# Mutating a minibinder against an MmcQ/YjbR family protein

The target is an MmcQ/YjbR family DNA-binding protein from unclassified Adlercreutzia.

Target sequence: MSAVSSVSDVSDMNGQQESLRDQVFDVAESRYGAKLVRKWPDKNPGYVVLIHPVSRKWFGLVADIPGRYIGLDNIEKLDILNVKADPLLVSSLLHEEGYHPAWHMNKEHWVTIRLDGSVSFEQIEGLLDMSFTLVG

Starting binder sequence: QSSSLTREEIKEFFYHLLISIDVAIEELEDAKDDTSDKKAKEILSAAIAALPKLYSAIEKYLESN

Structure prediction before any mutation:
């Protein structure tokens, strides 16, 4: 089993590698003070809503879904992040690798981002920031 | 129809339905916040008040099965 050398500098003194979903949770909590709501901790623990601390509106949804739900029939399961965005930006992002029409949410105002490395964390952070600002 | 849903298939359907209701409530709240039409606000408020009962019934089924 080859080591996954693609993990860069996120390994810390504990030797753990932090997933993109965990990095999203860390940023949402530490930077935005978001409330993370796990709607079904026993039956669907991967479904987590990111709630704006002031407006109480959703600015993100993290989920672990079958790939077929977003048209990726070759992927059994993957992590995704839904964020709110201006419709023109949504339309533009859908031309880029790693972005898909929003899963469950309004497809004009939300976009699905794969949390599989196809979108850099820098881009994910920027989109989270924009989503947080939009719902606030 | 040629098939009936297994218990696991019904549970998967209900998980999707819970997600849809959850999202619908959020979208109804947004629409309510975004309109000044008093009659529309009343309808949106009624919908927001009604959906939690269905949500709770589905949750109880999933907890028990």
């Amino acid at each position: 089993m080859s080591a996954v050398s693609s993990v860069s500098d996120v390994s810390d003194m504990n030797g753990q590698q932090e997933s993109l979903r965990d990095q999203v949770f860390d940023v949402a909590e530490s930077r935005y003070g978001a409330k993370l709501v796990r709607k079904w901790p026993d039956k669907n623990p991967g479904y987590v809503v990111l709630i704006h601390p002031v407006s109480r509106k959703w600015f993100g949804l993290v989920a672990d879904i079958p790939g077929r739900y977003i048209g990726l029939d070759n992927i059994e399961k993957l992590d995704i992040l839904n964020v709110k965005a201006d419709p023109l930006l949504v339309s533009s992002l859908l031309h880029e690798e790693g972005y898909h029409p929003a899963w469950h949410m309004n497809k004009e105002h939300w976009v699905t981002i794969r949390l599989d490395g196809s979108v850099s964390f820098e881009q994910i952070e920027g989109l989270l920031d924009m989503s947080f600002t939009l719902v606030g | 129809q040629s098939s009936s849903l297994t218990r696991e298939e019904i549970k998967e359907f209900f998980y999707h339905l819970l997600i849809s209701i959850d999202v619908a409530i959020e979208e109804l709240e947004d629409a309510k916040d975004d309109t000044s039409d008093k009659k529309a606000k009343e309808i949106l408020s009624a919908a927001i008040a009604a959906l939690p009962k269905l949500y709770s019934a589905i949750e109880k089924y999933l907890e028990s099965n």

Every structure and binding effect described here is a computational prediction, not a measurement.

## 1. H16→Q

What happens to binding of the target when the binder carries H16→Q? Predicted binding improves, by a large margin.

In the binder's first helix, H16 hydrogen-bonds to the target's Y69 and H104. Glutamine keeps the bond to H104 but only rests against Y69. Farther along, the binder's D22 trades a salt bridge with target K39 for contact and a hydrogen bond with target W40. Binder E12 loses its salt bridge to target R68, and binder L18 eases away from W40. The flexible amide may let the helix settle more comfortably. This variant becomes the current lead.

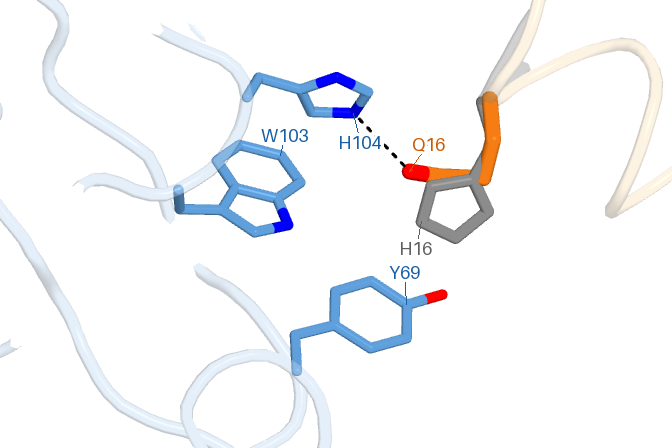
H16→Q beside target Y69, W103 and H104, with the old side chain gray, the new one orange and target residues blue. These views use one predicted model apiece and draw its polar contacts as dashes; the discussion ignores those that don't recur across predictions.

## 2. D22→W

Is the D22→W variant predicted to bind the target more weakly than the current lead, or more strongly? Far more weakly, most likely.

The aspartate nestles among the target's K39, W40 and W58, hydrogen-bonding to W40. With tryptophan, no reliable model of the complex emerges, so the new contacts are unknown. Plausibly a bulky, uncharged ring cannot replace a small hydrogen-bond acceptor here. D22 stays.

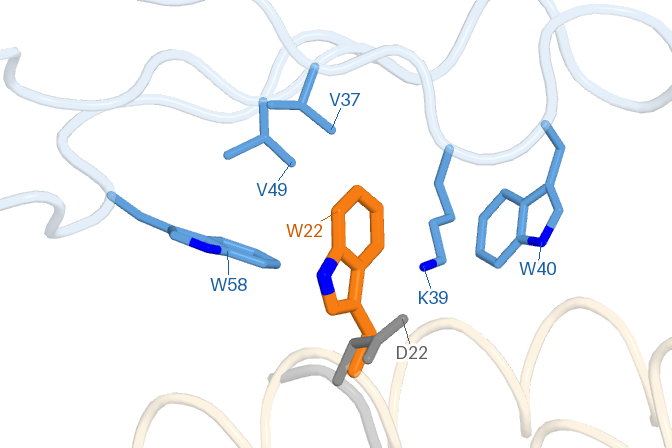
D22→W with target V37, K39, W40, V49 and W58.

## 3. E12→D/Y15→F/E27→R

Is the binder worse after E12→D/Y15→F/E27→R than the current lead is? Yes, it is predicted to bind much worse.

In the lead, E12 forms a salt bridge with target K43 and a hydrogen bond with target Y69. Y15 lies against K43, while E27 just grazes target N106 and W110. The mutations shorten an acid, remove a hydroxyl and reverse a charge, all on the first helix. The variant cannot be placed on the target with confidence, and no single mutation can be blamed. All are dropped.

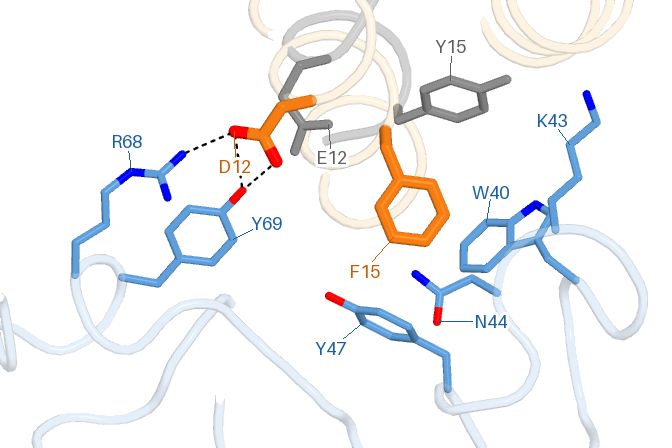
E12→D and Y15→F with target W40, K43, N44, Y47, R68 and Y69.

## 4. L18→I

How does predicted binding respond to L18→I? It probably stays level.

Leucine only brushes the target's W40, and isoleucine does the same. Moving a branch within a hydrophobic side chain seems to matter little at the edge of the interface. The lead keeps L18.

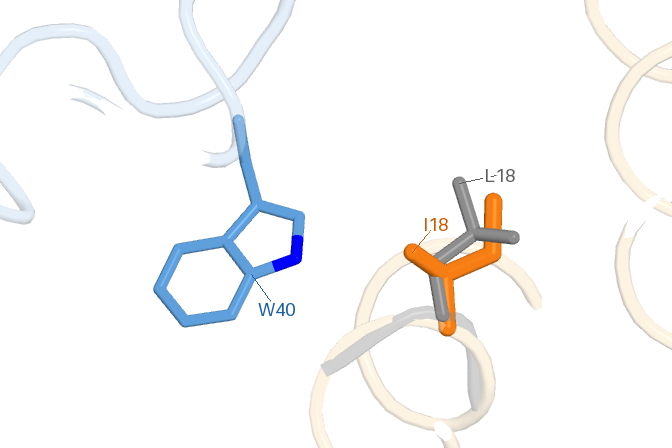
L18→I next to target W40.

## 5. D30→N

Would D30→N make the modelled binding weaker or stronger? Stronger, most likely.

D30, toward the far end of the first helix, forms salt bridges with the target's K57 and K84. Asparagine gives these up and simply leans against K57. The contacts do not explain the gain, although exposed salt bridges are often worth little, because water already satisfies both charges. N30 joins Q16 in the current lead.

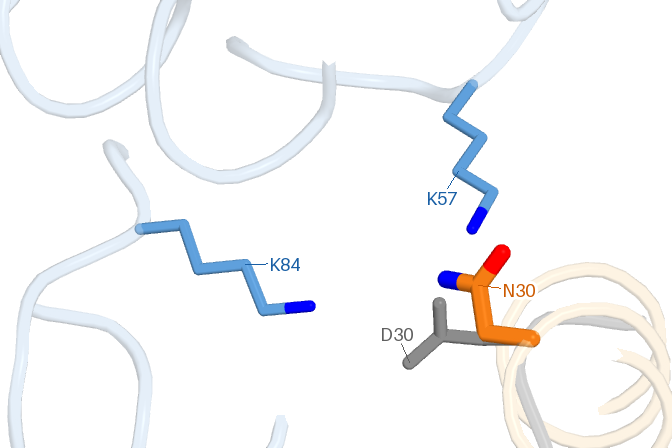
D30→N with target K57 and K84.

## 6. I19→L

Does I19→L leave a worse binder than the current lead? Yes, it is expected to bind worse.

I19 sits at the heart of the interface, against the target's W40, Y47 and H104. Leucine touches these and also reaches target W103. Touching more is evidently not the same as fitting better: isoleucine, which branches nearer the backbone, may match this aromatic hollow more closely. I19 stays.

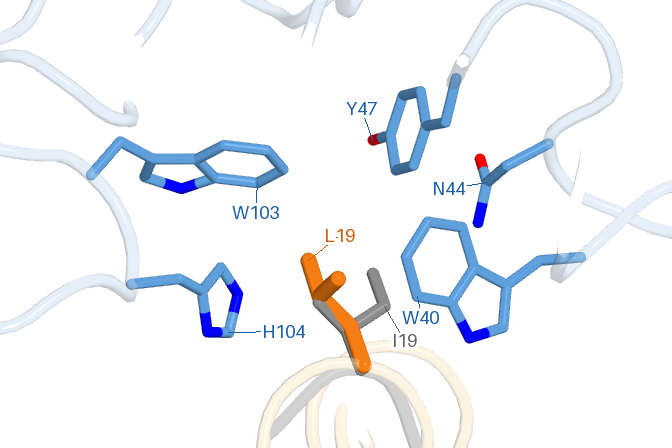
I19→L among target W40, N44, Y47, W103 and H104.

## 7. Y15→E

What becomes of binding when the binder carries Y15→E? It is predicted to remain about the same.

The tyrosine lies along the target's K43. Glutamate keeps that contact and adds a salt bridge to the lysine, while the binder's E12 pairs with target R68. The new charge pairs may only repay the cost of shedding water and losing the ring. The lead retains Y15.

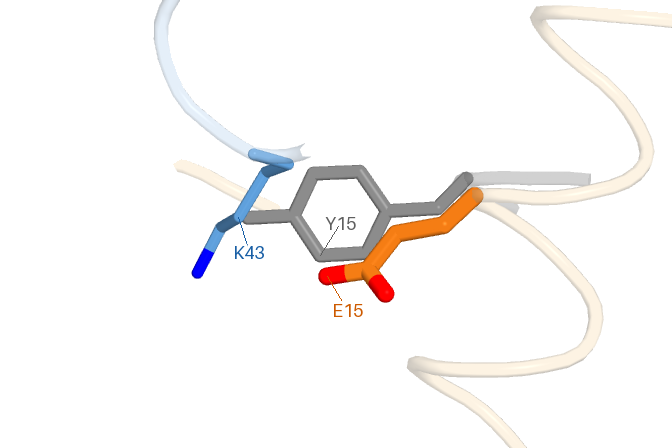
Y15→E beside target K43.

## 8. V23→F

Is the V23→F variant expected to hold the target more weakly than the current lead, or more strongly? Much more weakly, most likely.

Valine fits against the target's W58 and M105, and phenylalanine meets the same partners. The contacts alone therefore do not account for the loss. A reasonable inference is that the space suits a small hydrophobic group and a ring crowds it. V23 is kept.

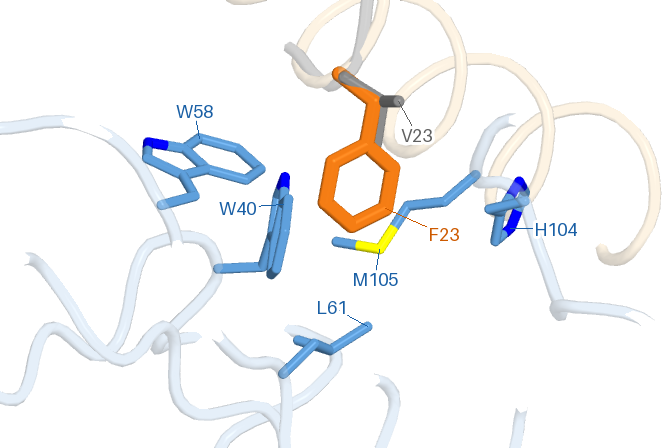
V23→F with target W40, W58, L61, H104 and M105.

## 9. E12→A/L18→Y/D34→N

Is this a poorer binder after E12→A/L18→Y/D34→N? Yes, predicted binding is far poorer.

In the lead, E12 hydrogen-bonds to target Y69, while L18 and D34 only skim target W40 and K57, respectively. Alanine cannot make that bond, tyrosine adds bulk and asparagine removes a charge. The modelled complex is too uncertain to show new contacts. E12 also changed in round 3, which makes it a suspect, but it is never mutated alone. The lead is unchanged.

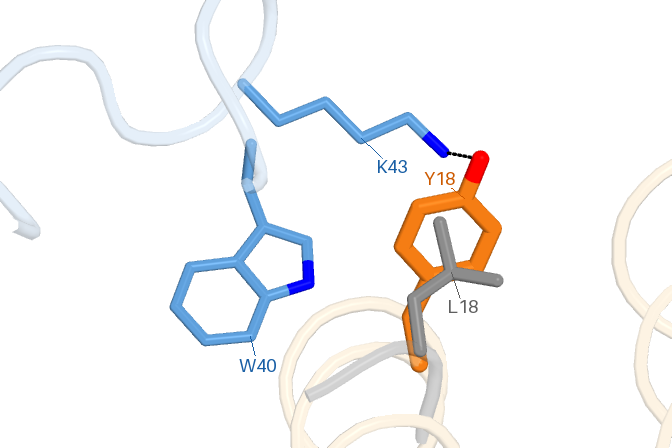
L18→Y near target W40 and K43.

## 10. Q16→L

What does Q16→L do to binding? Computed binding deteriorates sharply.

Leucine still rests against the target's Y69 but cannot hydrogen-bond to its H104. The binder's D22 leaves target W40 and pairs with K39 again, while binder E12 and L18 regain their starting contacts with target R68 and W40. Much of the shift from round 1 is thus undone. Histidine also bonded to H104, so glutamine's advantage may lie in making that bond while letting D22 engage W40. Q16 stays.

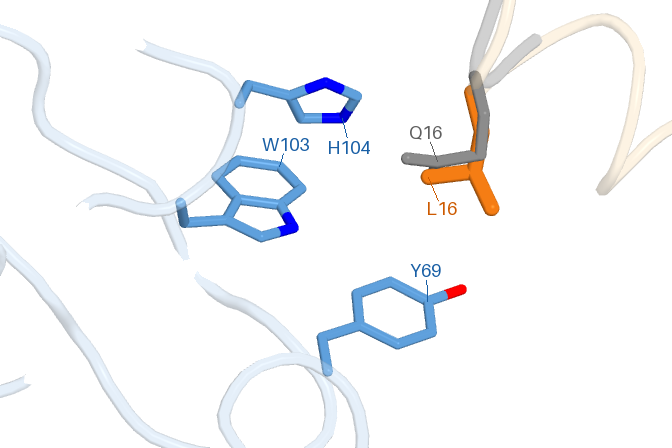
Q16→L with target Y69, W103 and H104.

## 11. D33→M

Is the D33→M variant predicted to bind more weakly or more strongly? Probably neither; it is roughly equal to the current lead.

D33 hardly reaches the target's K57. Methionine lies against that lysine, and the binder's neighboring D34 forms a salt bridge to it. These additions are on the rim, where a flexible lysine may offer little to grip. The mutation is not carried forward.

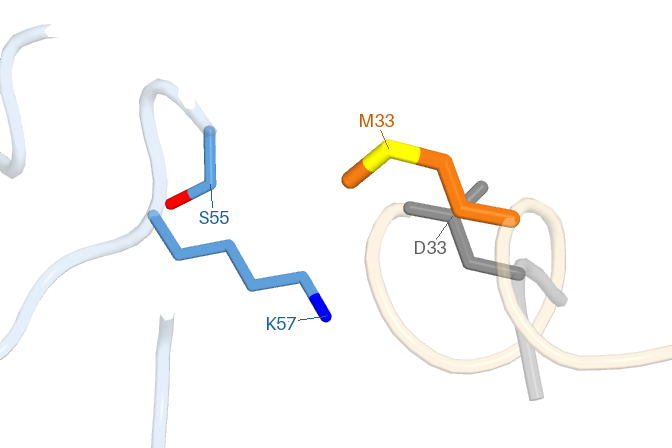
D33→M near target S55 and K57.

## 12. D22→N

Does the binder fare worse with D22→N than the current lead does? Yes, it is predicted to bind far worse.

Asparagine stays against the target's W40 but loses both the hydrogen bond to it and the contact with target K39. Since the size hardly changes, the carboxylate itself probably matters: it is a stronger acceptor, and its charge suits the nearby lysine. Tryptophan in round 2 lacked it too. Notice that the same swap was favorable at position 30, so the setting decides what an acid is worth. D22 remains.

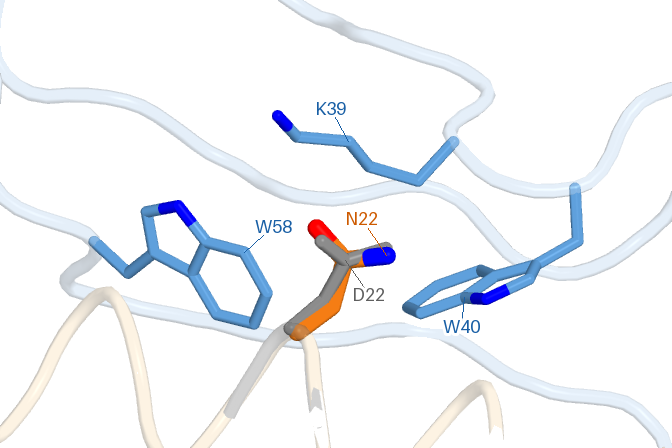
D22→N with target K39, W40 and W58.

## 13. Y15→E/I19→W/N30→Q

What happens to binding with Y15→E/I19→W/N30→Q? It is expected to deteriorate a great deal.

In the lead, Y15 meets target K43, I19 meets target W40, Y47 and H104, and N30 meets target K57. The variant yields no trustworthy bound structure. Y15→E was neutral alone, and position 19 was sensitive even to leucine, so crowding by tryptophan is a plausible cause. Its effect cannot be separated from that of N30→Q, however. None is kept.

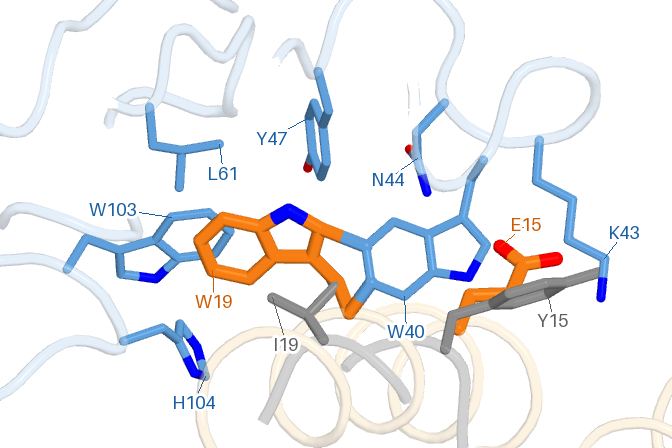
I19→W and Y15→E with target W40, K43, N44, Y47, L61, W103 and H104.

## 14. Q1→M/L5→M/R7→P

Is the Q1→M/L5→M/R7→P variant predicted to bind more weakly than the current lead, or more strongly? More strongly, most likely.

Positions 1 and 5 lie in the binder's N-terminal loop, and position 7 is at the start of its first helix. None has a lasting contact with the target before or after, so the interface offers no explanation. Proline often suits a helix's first turn and could steady the fold, but no mutation here can be credited individually. All three enter the current lead.

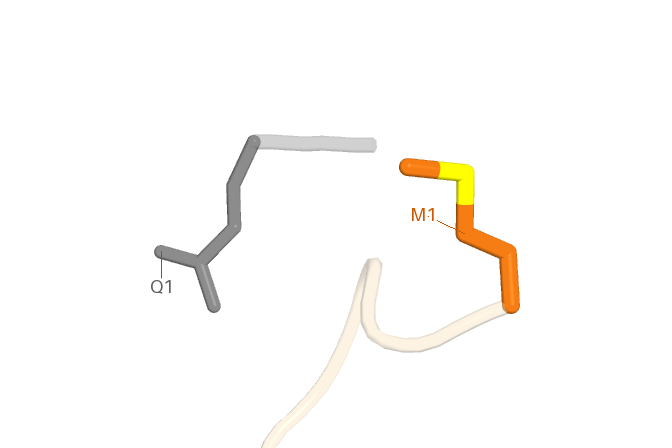
Q1→M, with the old binder laid onto the new pose and no target residue close enough to draw.

## 15. Q16→F

Is the binder worse after Q16→F? Yes, its computed binding is worse.

Phenylalanine replaces the hydrogen bond to the target's H104 with ring contacts to target Y69, W103 and H104. Binder Y15 gains contact with target W40 and N44, and binder E12 pairs with target R68. Yet hydrogen bonds also disappear from binder E12, S20 and D22, to target Y69, H104 and W40, respectively. Aromatic contact may soften the loss compared with leucine, but it apparently cannot replace this polar network. Q16 is retained.

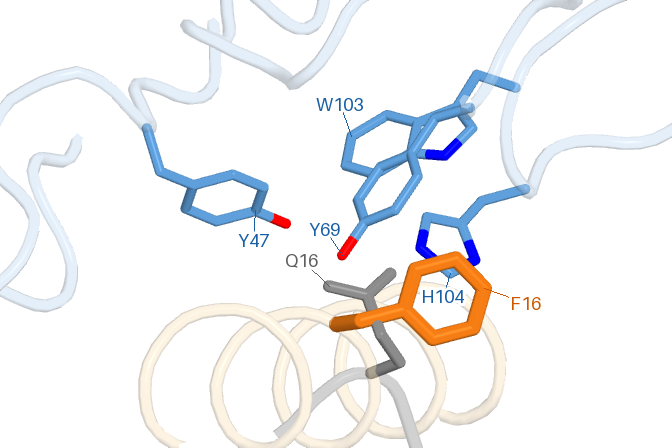
Q16→F among target Y47, Y69, W103 and H104.

## 16. P52→S

How is predicted binding affected when the binder carries P52→S? It probably stays level.

This position is in the binder's second helix, where neither residue makes steady contact with the target. Serine usually disturbs a helix less than proline, and a salt bridge appears between binder D34 and target K57. As in round 11, that bridge comes with no predicted gain. The lead keeps P52.

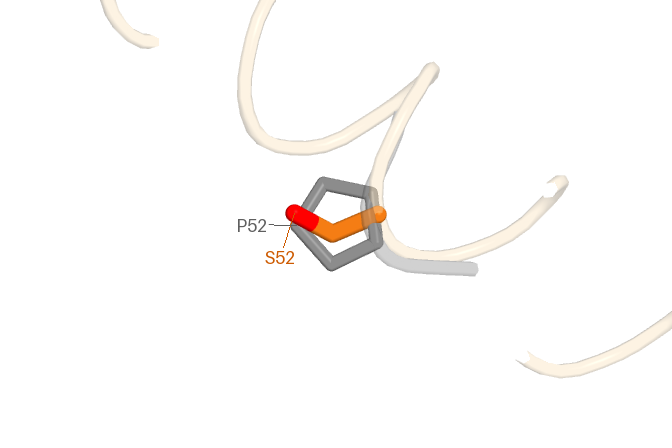
P52→S, with no target residue near enough to be drawn.

## 17. Y15→H

Would Y15→H weaken the modelled binding or strengthen it? Probably neither; the two designs are roughly equal.

Histidine rests against the target's K43, just as tyrosine does. Since glutamate is tolerated too, this position seems to need only a side chain that can lie along the lysine. Y15 stays.

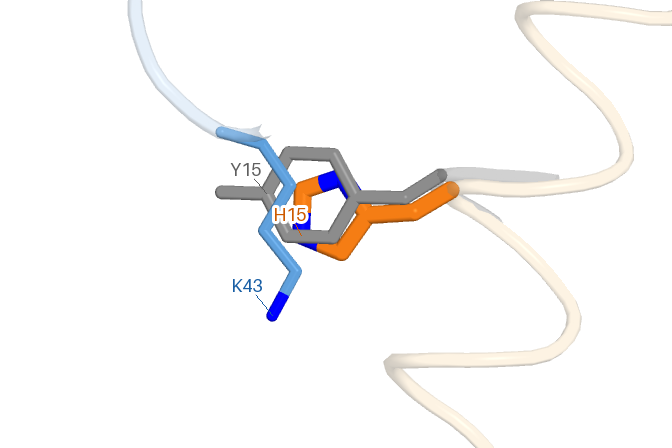
Y15→H beside target K43.

## What does this target want from a binder?

The best design is the lead from round 14, carrying Q1→M/L5→M/R7→P/H16→Q/D30→N. Its interface is modelled with confidence, and it is predicted to bind far better than the starting binder.

Final binder sequence: MSSSMTPEEIKEFFYQLLISIDVAIEELENAKDDTSDKKAKEILSAAIAALPKLYSAIEKYLESN

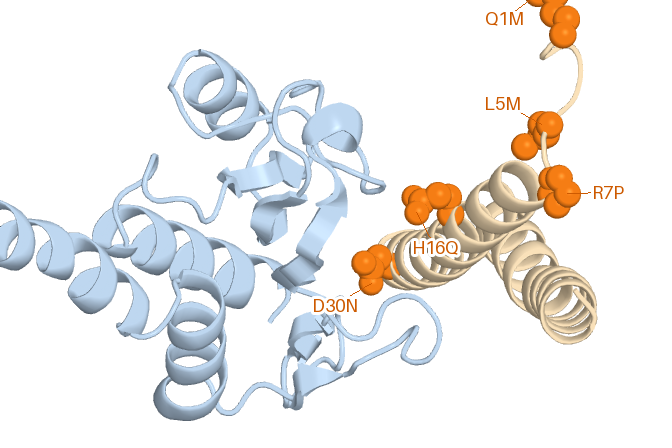
The whole final complex, with the target pale blue, the binder pale orange and side chains that differ from the start as orange spheres.

The predictions favor one helix laid across the target's aromatic-rich loops, with binder positions 16, 19, 22 and 23 carrying the interface. Position 16 prefers glutamine, hydrogen-bonded to target H104, over histidine, leucine or phenylalanine. Position 22 prefers aspartate, bonded to target W40 and close to K39. Between and beside these polar anchors, compact branched side chains do best: isoleucine at 19 against target W40, Y47 and H104, and valine at 23 against target W58 and M105.

Binder E12, S20 and E26 add hydrogen bonds to target Y69, H104 and the backbone of W58, respectively, though their individual worth is untested. At position 30, neutral asparagine is favored over aspartate beside target K57. Positions 15, 18, 33 and 52 tolerate the single substitutions tried, and the N-terminal mutations help as a group for reasons the contacts do not reveal.

The predictions argue against large rings at 22 and 23, and possibly 19, against hydrophobic replacements at 16, and against removing the charge at 22. They give little reason to add salt bridges around the rim, since a close fit and well-placed hydrogen bonds at the center appear to matter more.